The target was a transcriptional regulator. Its binding site lay on a mostly helical surface near the N-terminus, where hydrophobic side chains were interspersed with charged ones. The binder was a nanobody of 116 residues. All structures and binding outcomes described here came from computation, and none was measured.

Target sequence: MALTRDFTETINARVEKDSQFTIALLDEAIFLFLNGEPETARLILRDIVNATVGFEQLAIETSKPSKSLHRMLSAKGNPTMDNLTAILNVLRKKLNIDINVQTTVISS

Starting nanobody: EVQLVESGGGLVQAGGSLRLSCAASGSIFSKSVLGWYRQAPGKQRVVVASILTGGTPIYSNSVKGRFTISRDNAKNTVYLQMNSLKPEDTAVYYCWLYDRDRNFYWGQGTQVTVSS

In silico complex, binder last:
Amino acid sequence: MALTRDFTETINARVEKDSQFTIALLDEAIFLFLNGEPETARLILRDIVNATVGFEQLAIETSKPSKSLHRMLSAKGNPTMDNLTAILNVLRKKLNIDINVQTTVISS
Amino acid sequence: EVQLVESGGGLVQAGGSLRLSCAASGSIFSKSVLGWYRQAPGKQRVVVASILTGGTPIYSNSVKGRFTISRDNAKNTVYLQMNSLKPEDTAVYYCWLYDRDRNFYWGQGTQVTVSS
């Protein structure tokens, strides 16, 4: 039997004690961007922001209004690459991680 | 409805091995992030391993090199192979699933006890 919990509540509990869950979801969001699913990726990033730095602190660190950042990470958002990169950089620094990408050739 | 059923827990001597399985119901498995967390008595839950939709595994430092997570999308099952077990690994182990709609689920857990 599985129990459903609110995503934000679950991530907050994990981030305070073990950031591996948040790191897995950040990696999933990046995977989705690279594989053509940016709407889901933006929504995952929004949840990560809410669970880690919050939009008020994100606004300070990116020098963008909080309302604009919310809109960028919405289902209908369309952030510029510079804005997306700035958001990812804040999260990378907050989580104290390096992001590494490997590309493999699909075998026939 | 999503159901997660863990199995494979038990009592094992330090240095031994166990393989946990988690069978998930439903067609959302292949599009879900899966993982395992554990909770020892009196401690908070901690994530030990996860596996992304693309198959990339991620491990906590405490289990890296000893545990291996894998998924079999045809059987809707995620596995945790636990080797070189230590008494510190004693906990209830829960599988978890994060689906395409960003819902989070976990099972009832399976007890792992590692005696010294």
């Amino acid at each position: 039997m599985a129990l459903t919990r609110d995503f934000t509540e679950t991530i907050n509990a994990r981030v305070e004690k073990d950031s591996q869950f948040t790191i897995a979801l950040l990696d999933e969001a990046i995977f989705l961007f690279l594989n053509g699913e940016p709407e889901t990726a933006r929504l995952i990033l929004r949840d990560i922001v809410n669970a880690t730095v919050g939009f008020e602190q994100l606004a300070i660190e990116t020098s963008k209004p909080s309302k604009s950042l919310h809109r960028m990470l919405s289902a209908k958002g369309n952030p510029t690459m510079d804005n997306l990169t700035a958001i990812l950089n804040v999260l990378r620094k907050k989580l104290n991680i390096d992001i590494n990408v490997q590309t493999t050739v699909i075998s026939s | 409805e999503v159901q997660l059923v863990e199995s494979g827990g038990g009592l094992v001597q330090a240095g031994g091995s166990l393989r946990l399985s988690c069978a998930a119901s439903g067609s959302i498995f292949s599009k879900s992030v899966l993982g395992w967390y554990r909770q020892a008595p009196g401690k908070q839950r901690v994530v030990v391993a996860s596996i992304l939709t693309g198959g990339t595994p991620i491990y906590s430092n405490s289990v890296k090199g000893r545990f291996t997570i894998s998924r079999d999308n045809a059987k809707n099952t995620v596995y945790l192979q636990m080797n070189s077990l230590k008494p510190e690994d004693t906990a209830v182990y829960y599988c978890w699933l994060y689906d395409r709609d960003r819902n989070f689920y976990w099972g009832q857990g399976t007890q792992v006890t590692v005696s010294s």

Residues are numbered sequentially along each chain, without an antibody numbering scheme. In the starting model, the nanobody's CDR1 and CDR2 loops faced the target helix bearing Ala24, Asp27 and Glu28, while CDR3 reached from target Phe21 across to Ile44 and Asp47. Framework residues met the target's N-terminus and the region around its Asp18. In each round, a script swapped one or more nanobody residues in the best design so far, termed the parent.

The first round combined Ile28Asn, Val33Leu, Asp101Ser and Phe104Leu. Val33 had rested against target Glu28 and Phe104 against target Thr10 and Phe21, while the other two had no steady contact. Predicted binding was much stronger, and the variant became the parent. Leu33 additionally reached target Ala24, Leu104 kept both of its predecessor's partners, and Asn28 and Ser101 stayed clear. The longer side chain at position 33 may have filled the interface better, but no swap could be credited individually.

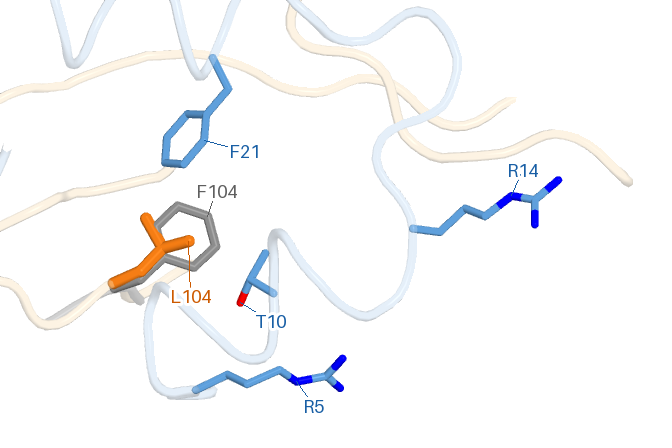
Phe104Leu beside target Arg5, Thr10, Arg14 and Phe21, with the old side chain in gray, the new one in orange and target residues in blue, as in all close-ups. Only one of the repeated predictions is pictured each time, with dashes for its possible hydrogen bonds; some don't hold up in repeat predictions, and the text doesn't count them.

Round two made the swap Arg102Lys in CDR3. The arginine had lain across target Leu43 and Ile44, close to the like-charged Arg46, and formed a salt bridge with target Asp47. Predicted affinity decreased sharply. The variant could not be placed reliably on the target. Since lysine kept the positive charge, the site probably also depended on arginine's reach and its flat guanidinium group, which can donate several hydrogen bonds.

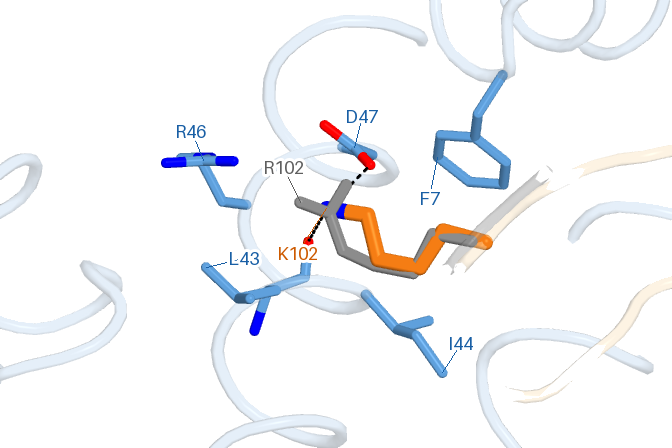
Arg102Lys with target Phe7, Leu43, Ile44, Arg46 and Asp47.

In round three, Leu52Pro replaced a CDR2 residue that had leaned on target Asp27 and Glu28. The variant was predicted to bind more tightly and was carried forward. Pro52 touched only Asp27, but the nanobody's Ile58 gained contact with target Ile23. A compact, rigid proline may have steadied the loop and let it settle against the helix.

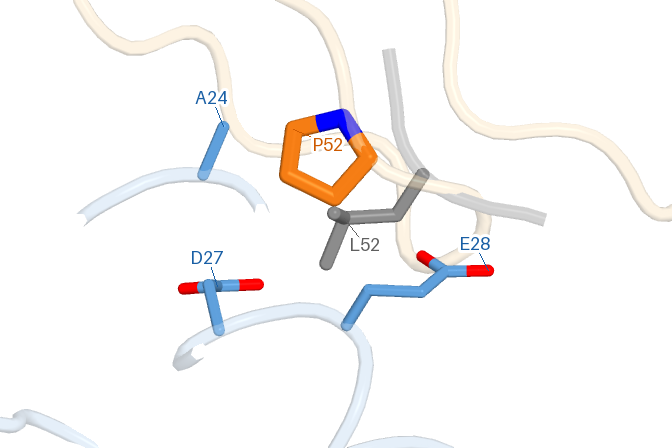
Leu52Pro with target Ala24, Asp27 and Glu28.

Round four brought together Ile58Met, Tyr59Lys, Tyr98Glu and Tyr105Pro. On the target, Ile58 had covered Ile23, Ala24 and Asp27, Tyr59 had grazed Gln20, Tyr98 had nestled among Ile11, Leu25 and Ile44, and Tyr105 had met Thr4. Predicted binding was far weaker, and no dependable complex emerged. Placing a carboxylate among three hydrophobic side chains made Tyr98Glu a plausible cause, though it was not tested alone.

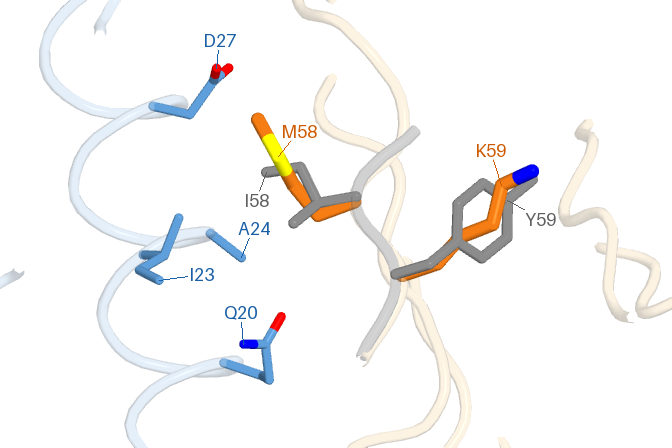
Ile58Met and Tyr59Lys, laid onto the earlier design's pose, with target Gln20, Ile23, Ala24 and Asp27.

Round five tested Arg102His, changing the residue that spanned target Leu43 and Ile44 and paired with Asp47. A large decrease in predicted affinity followed. Histidine kept both hydrophobic contacts but formed no salt bridge, and the nanobody's Arg100 lost touch with target Leu32. Histidine is shorter and mostly uncharged, so together with the lysine result this suggested a need for both charge and arginine's geometry.

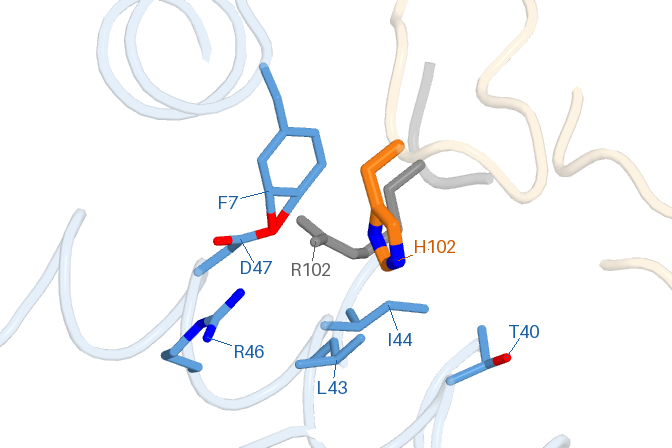
Arg102His with target Phe7, Thr40, Leu43, Ile44, Arg46 and Asp47.

Arg100Gly, in round six, removed a side chain that had formed salt bridges with target Glu28 and Glu37 and rested on target Leu32. This design was predicted to bind much more weakly. Its position on the target was uncertain. Glycine probably left the acidic patch without a countercharge, and it may also have loosened CDR3.

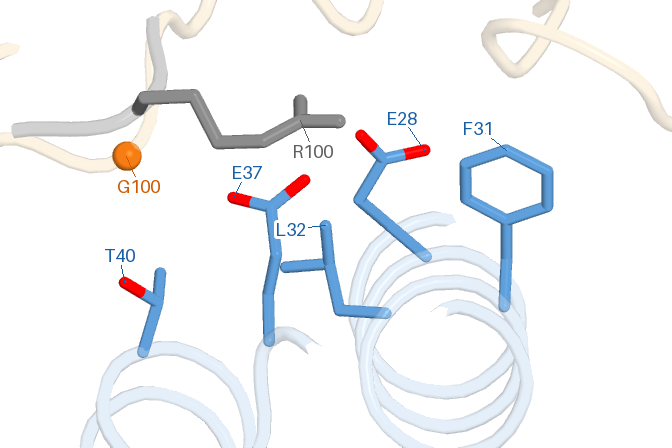
Arg100Gly, laid onto the earlier design's pose, with target Glu28, Phe31, Leu32, Glu37 and Thr40.

Round seven introduced Gly54Glu at a point where CDR2 just brushed target Phe31. Predicted binding was weaker. Glu54 made fuller contact with Phe31, but the nanobody's Pro52 parted from target Asp27 and its Glu1 from target Met1. The added bulk may have displaced the loop, and a negative charge seemed poorly suited to an already acidic helix face.

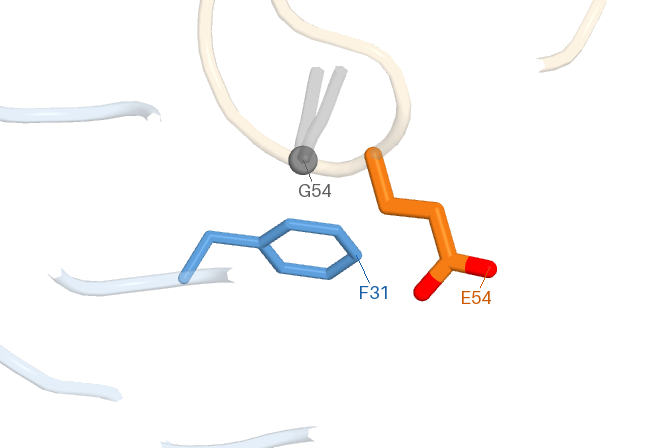
Gly54Glu beside target Phe31.

Round eight comprised Ser50Gly, Pro52His, Arg102Tyr and Leu104Trp. Ser50 had skimmed target Ala24, Pro52 had touched target Asp27, Arg102 had held target Leu43, Ile44 and Asp47, and Leu104 had met target Thr10 and Phe21. Predicted affinity decreased steeply, with no trustworthy binding arrangement. Given the earlier single swaps, losing Arg102 could have sufficed, so little could be inferred about the other three.

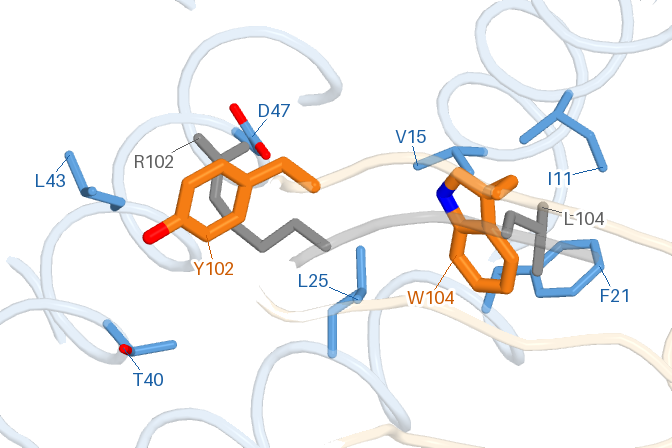
Arg102Tyr and Leu104Trp with target Ile11, Val15, Phe21, Leu25, Thr40, Leu43 and Asp47.

In round nine, Thr53Ala altered a residue that had hydrogen-bonded to target Glu28 through both backbone and side chain while touching target Phe31. The result was much weaker predicted binding. Ala53 kept no steady contact, and the nanobody's Pro52 and Glu1 again left target Asp27 and Met1. Even the backbone hydrogen bond disappeared, suggesting that the threonine side chain had helped hold this part of CDR2 in place.

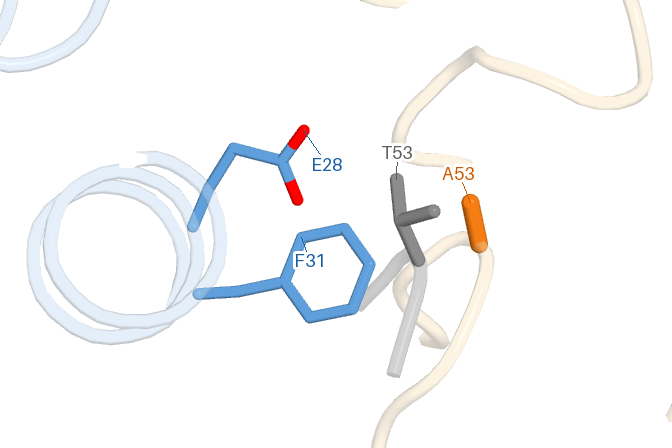
Thr53Ala with target Glu28 and Phe31.

Round ten made the swap Pro57Leu, at a CDR2 position with no steady target contact. Predicted affinity increased, and this variant became the parent. Leu57 made no steady contact either, but its neighbor Thr56 now lay against target Asp27 and hydrogen-bonded to it, and Pro52 reached target Ala24. The nanobody's Glu1 and Ser60 lost their contacts with target Met1 and Gln20. The benefit appeared indirect: removing proline's backbone constraint may have let the loop approach the helix more favorably.

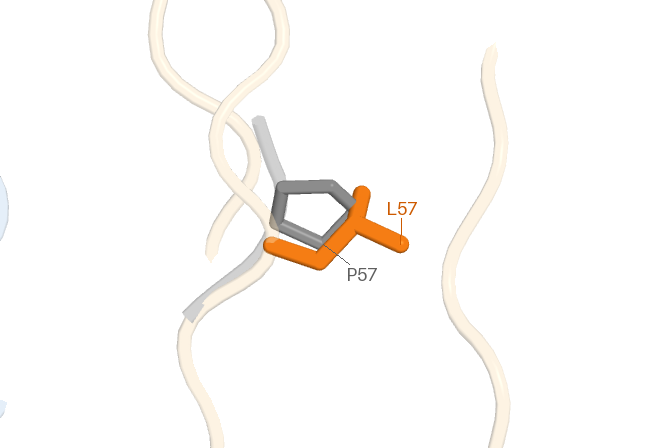
Pro57Leu, with no target residue close enough to be drawn.

Round eleven applied Thr56Tyr to the residue now hydrogen-bonded to target Asp27. The variant was predicted to bind far more weakly. Tyr56 made only glancing contact with target Asp27 and Asn100, while the nanobody's Pro52 and Ile58 lost target Ala24 and Ile23, respectively. Tyrosine also has a hydroxyl, but its ring probably carried that group too far out to make the same bond.

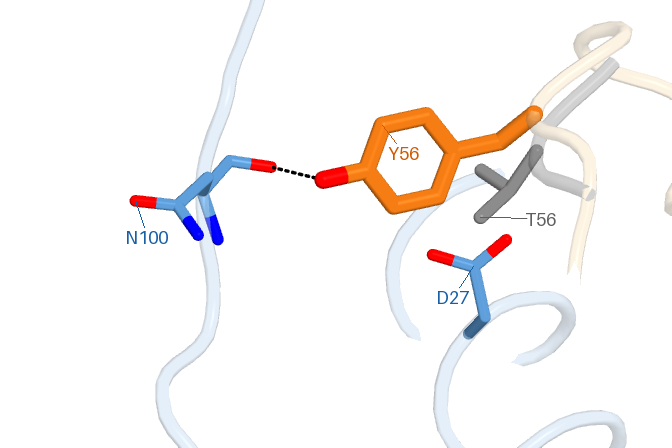
Thr56Tyr with target Asp27 and Asn100.

Round twelve combined Leu33Val, Ser50Gly, Pro52Ala and Thr53Asn. On the target, Leu33 had covered Ala24, Leu25 and Glu28, and Ser50 had grazed Gln20 and Ala24. Pro52 had met Ala24 and Asp27, and Thr53 had bonded to Glu28 beside Phe31. Predicted binding was much weaker. Asn53 preserved both hydrogen bonds and Ile58 gained target Gln20, but the three smaller residues all withdrew from target Ala24, and Val33 also lost target Leu25. Poorer coverage of this hydrophobic spot was a likely explanation, although the swaps could not be separated.

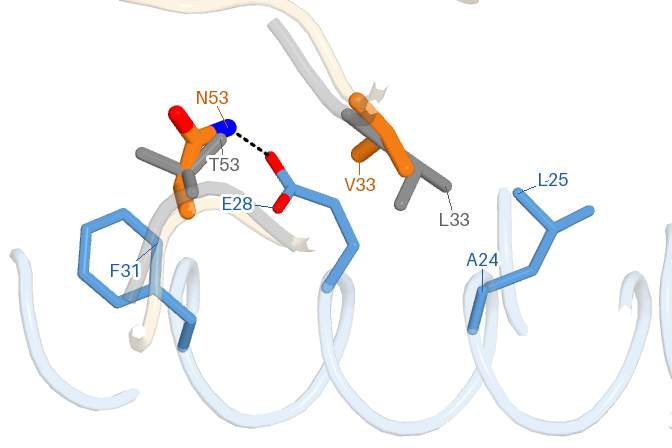
Thr53Asn and Leu33Val with target Ala24, Leu25, Glu28 and Phe31.

Lys31Asp, in round thirteen, reversed the charge of a CDR1 residue in faint contact with target Glu28. Predicted affinity was essentially unchanged, and the parent was retained. Asp31 touched Glu28 just as lightly, while the nanobody's Arg100 lost some close contact with target Glu37. Position 31 was probably too peripheral for its charge to matter much.

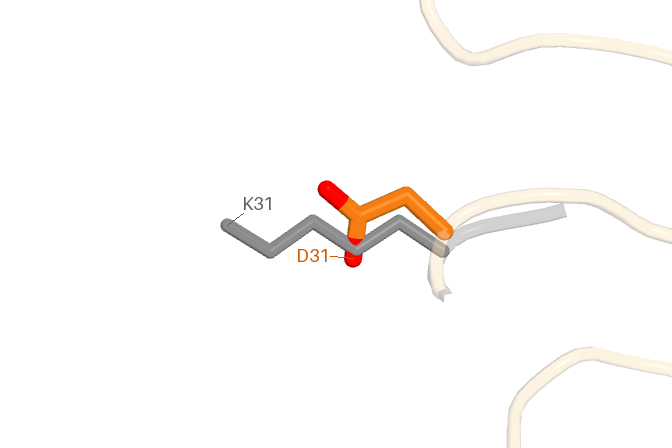
Lys31Asp, with no target residue near enough to be drawn.

Round fourteen changed CDR3 through Tyr98Trp, Arg102Asn, Asn103Tyr and Leu104Val. Tyr98 had sat among target Ile11, Leu25 and Ile44, and Arg102 had engaged target Leu43, Ile44 and Asp47. Asn103 had no steady partner, and Leu104 had touched target Phe21. Predicted binding was far weaker, and the model settled on no reliable complex. Asparagine could not supply the salt bridge at position 102, and tryptophan may have crowded position 98, but their separate effects remained unknown.

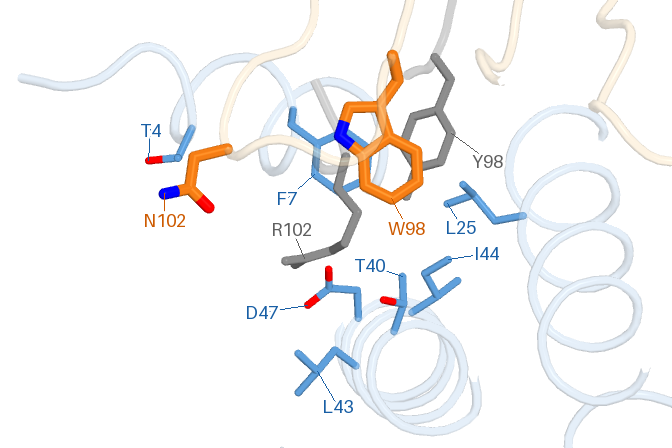
Tyr98Trp and Arg102Asn with target Thr4, Phe7, Leu25, Thr40, Leu43, Ile44 and Asp47.

Round fifteen consisted of Leu33Tyr, Ser50Trp, Tyr59Glu and Arg100Tyr. Leu33 had lain over target Ala24, Leu25 and Glu28, while Ser50 and Tyr59 had skimmed target Gln20, with Ser50 also near Ala24. Arg100 had touched target Leu32 and paired with Glu37. Predicted affinity decreased greatly. The variant's placement was unresolved. Three new aromatic rings may have overfilled the interface, and the charge facing target Glu37 had been removed as well.

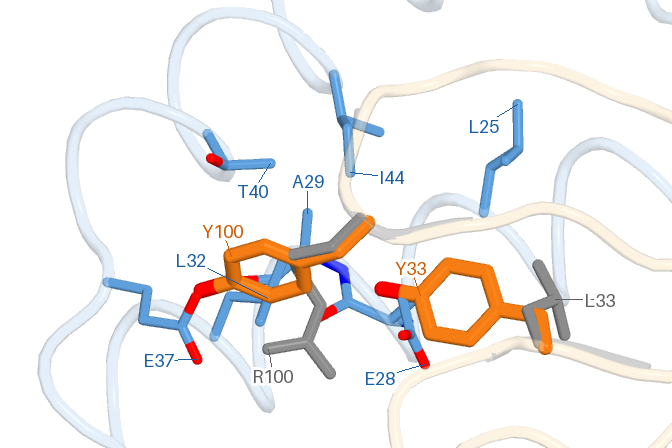
Arg100Tyr and Leu33Tyr, laid onto the earlier design's pose, with target Leu25, Glu28, Ala29, Leu32, Glu37, Thr40 and Ile44.

In round sixteen, Tyr105His replaced a ring that had rested on target Thr4. The variant was predicted to bind about as tightly as the parent and was not adopted. His105 had no steady target contact, suggesting that this interaction with the N-terminal loop contributed little.

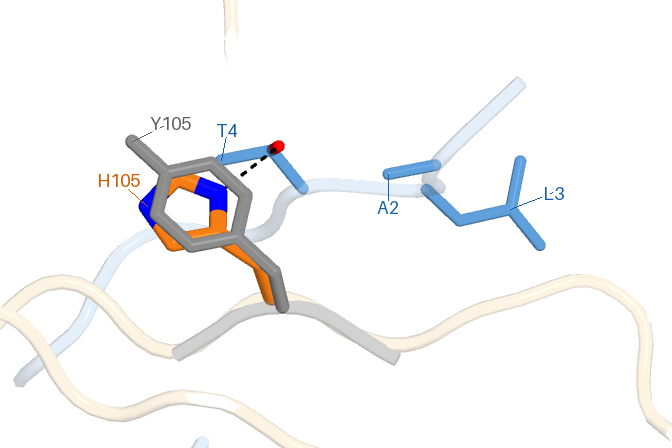
Tyr105His with target Ala2, Leu3 and Thr4.

Round seventeen tested Thr56Val, exchanging a hydroxyl for a methyl group on the residue bonded to target Asp27. Predicted binding was much weaker. Val56 had no steady contact, and the nanobody's Pro52 and Arg100 lost close contact with target Ala24 and Glu37, respectively. Because valine nearly matches threonine in shape, this pointed to the hydroxyl itself. Taken with the tyrosine result, it implied that the hydroxyl also had to sit close to the backbone.

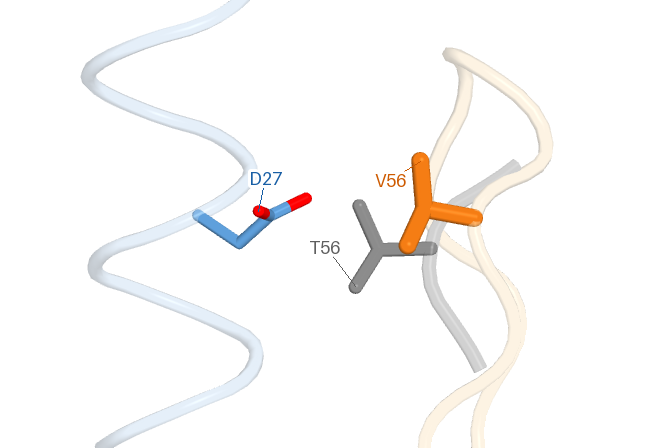
Thr56Val beside target Asp27.

Tyr59Arg, in round eighteen, changed a residue that had only grazed target Gln20. The variant was predicted to bind more weakly. Arg59 made no steady contact, Pro52 separated from target Ala24 and Asp27, and Thr56 lost its hydrogen bond to target Asp27. The tyrosine may therefore have mattered mainly as a support for the shape of CDR2.

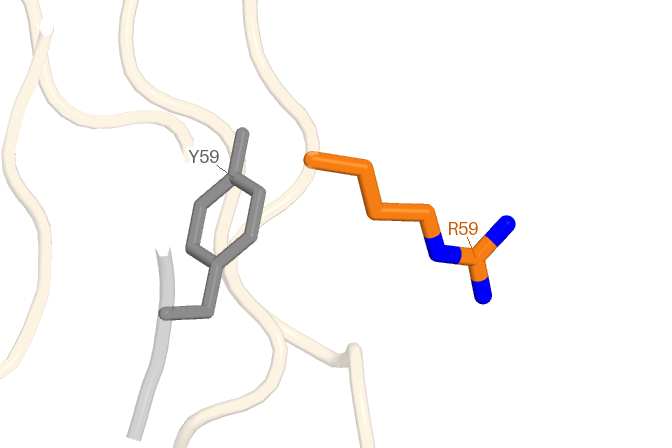
Tyr59Arg, with the old binder laid onto the new pose and no target residue close enough to be drawn.

Round nineteen combined Gly54Met, Ile58Leu, Arg100Lys and Arg102Asn. On the target, Gly54 had brushed Phe31 and Ile58 had covered Ile23 and Ala24. Arg100 had engaged Leu32 and Glu37, and Arg102 had engaged Leu43, Ile44 and Asp47. Predicted affinity decreased sharply, and no credible complex was obtained. The loss of Arg102 could again have been sufficient, leaving open whether lysine could serve at position 100.

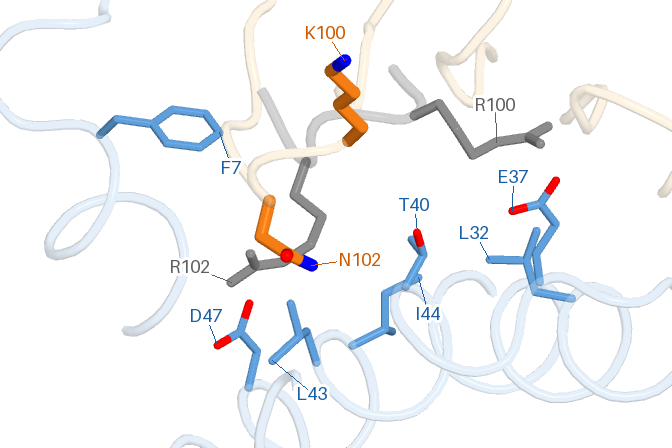
Arg102Asn and Arg100Lys with target Phe7, Leu32, Glu37, Thr40, Leu43, Ile44 and Asp47.

The best design was the one from round ten, carrying Ile28Asn, Val33Leu, Leu52Pro, Pro57Leu, Asp101Ser and Phe104Leu. It was predicted to bind much more tightly than the starting nanobody, and its interface was modelled with confidence.

Final nanobody: EVQLVESGGGLVQAGGSLRLSCAASGSNFSKSLLGWYRQAPGKQRVVVASIPTGGTLIYSNSVKGRFTISRDNAKNTVYLQMNSLKPEDTAVYYCWLYDRSRNLYWGQGTQVTVSS

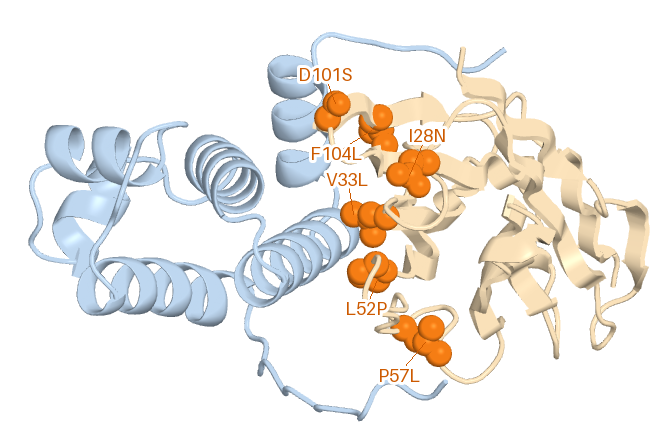
The whole final complex, with the target in pale blue, the binder in pale orange and side chains that differ from the start as orange spheres.

Overall, the predictions favored a binder that met the target's acidic residues with well-placed partners. In CDR3, these were Arg102, lying over target Leu43 and Ile44 to reach Asp47, and Arg100, lying over target Leu32 to reach Glu37. In CDR2, they were the short hydrogen-bonding side chains of Thr53 and Thr56, facing target Glu28 and Asp27. Proline was preferred to leucine at nanobody position 52, and leucine to proline at 57.

The favored design also covered the hydrophobic surface between these anchors. Its Leu33 and Ile58 lay over the target stretch from Ile23 to Leu25, its Tyr98 among target Ile11, Leu25 and Ile44, and its Trp96 and Leu104 against target Phe21, although none of these was varied alone. Nanobody positions 31 and 105 tolerated the swaps tried. The predictions argued against replacing either arginine, even with lysine at 102, and against removing or displacing the threonine hydroxyls. They also disfavored glutamate at 54, arginine at 59 and, less certainly, combinations that thinned or crowded the contact around target Ala24.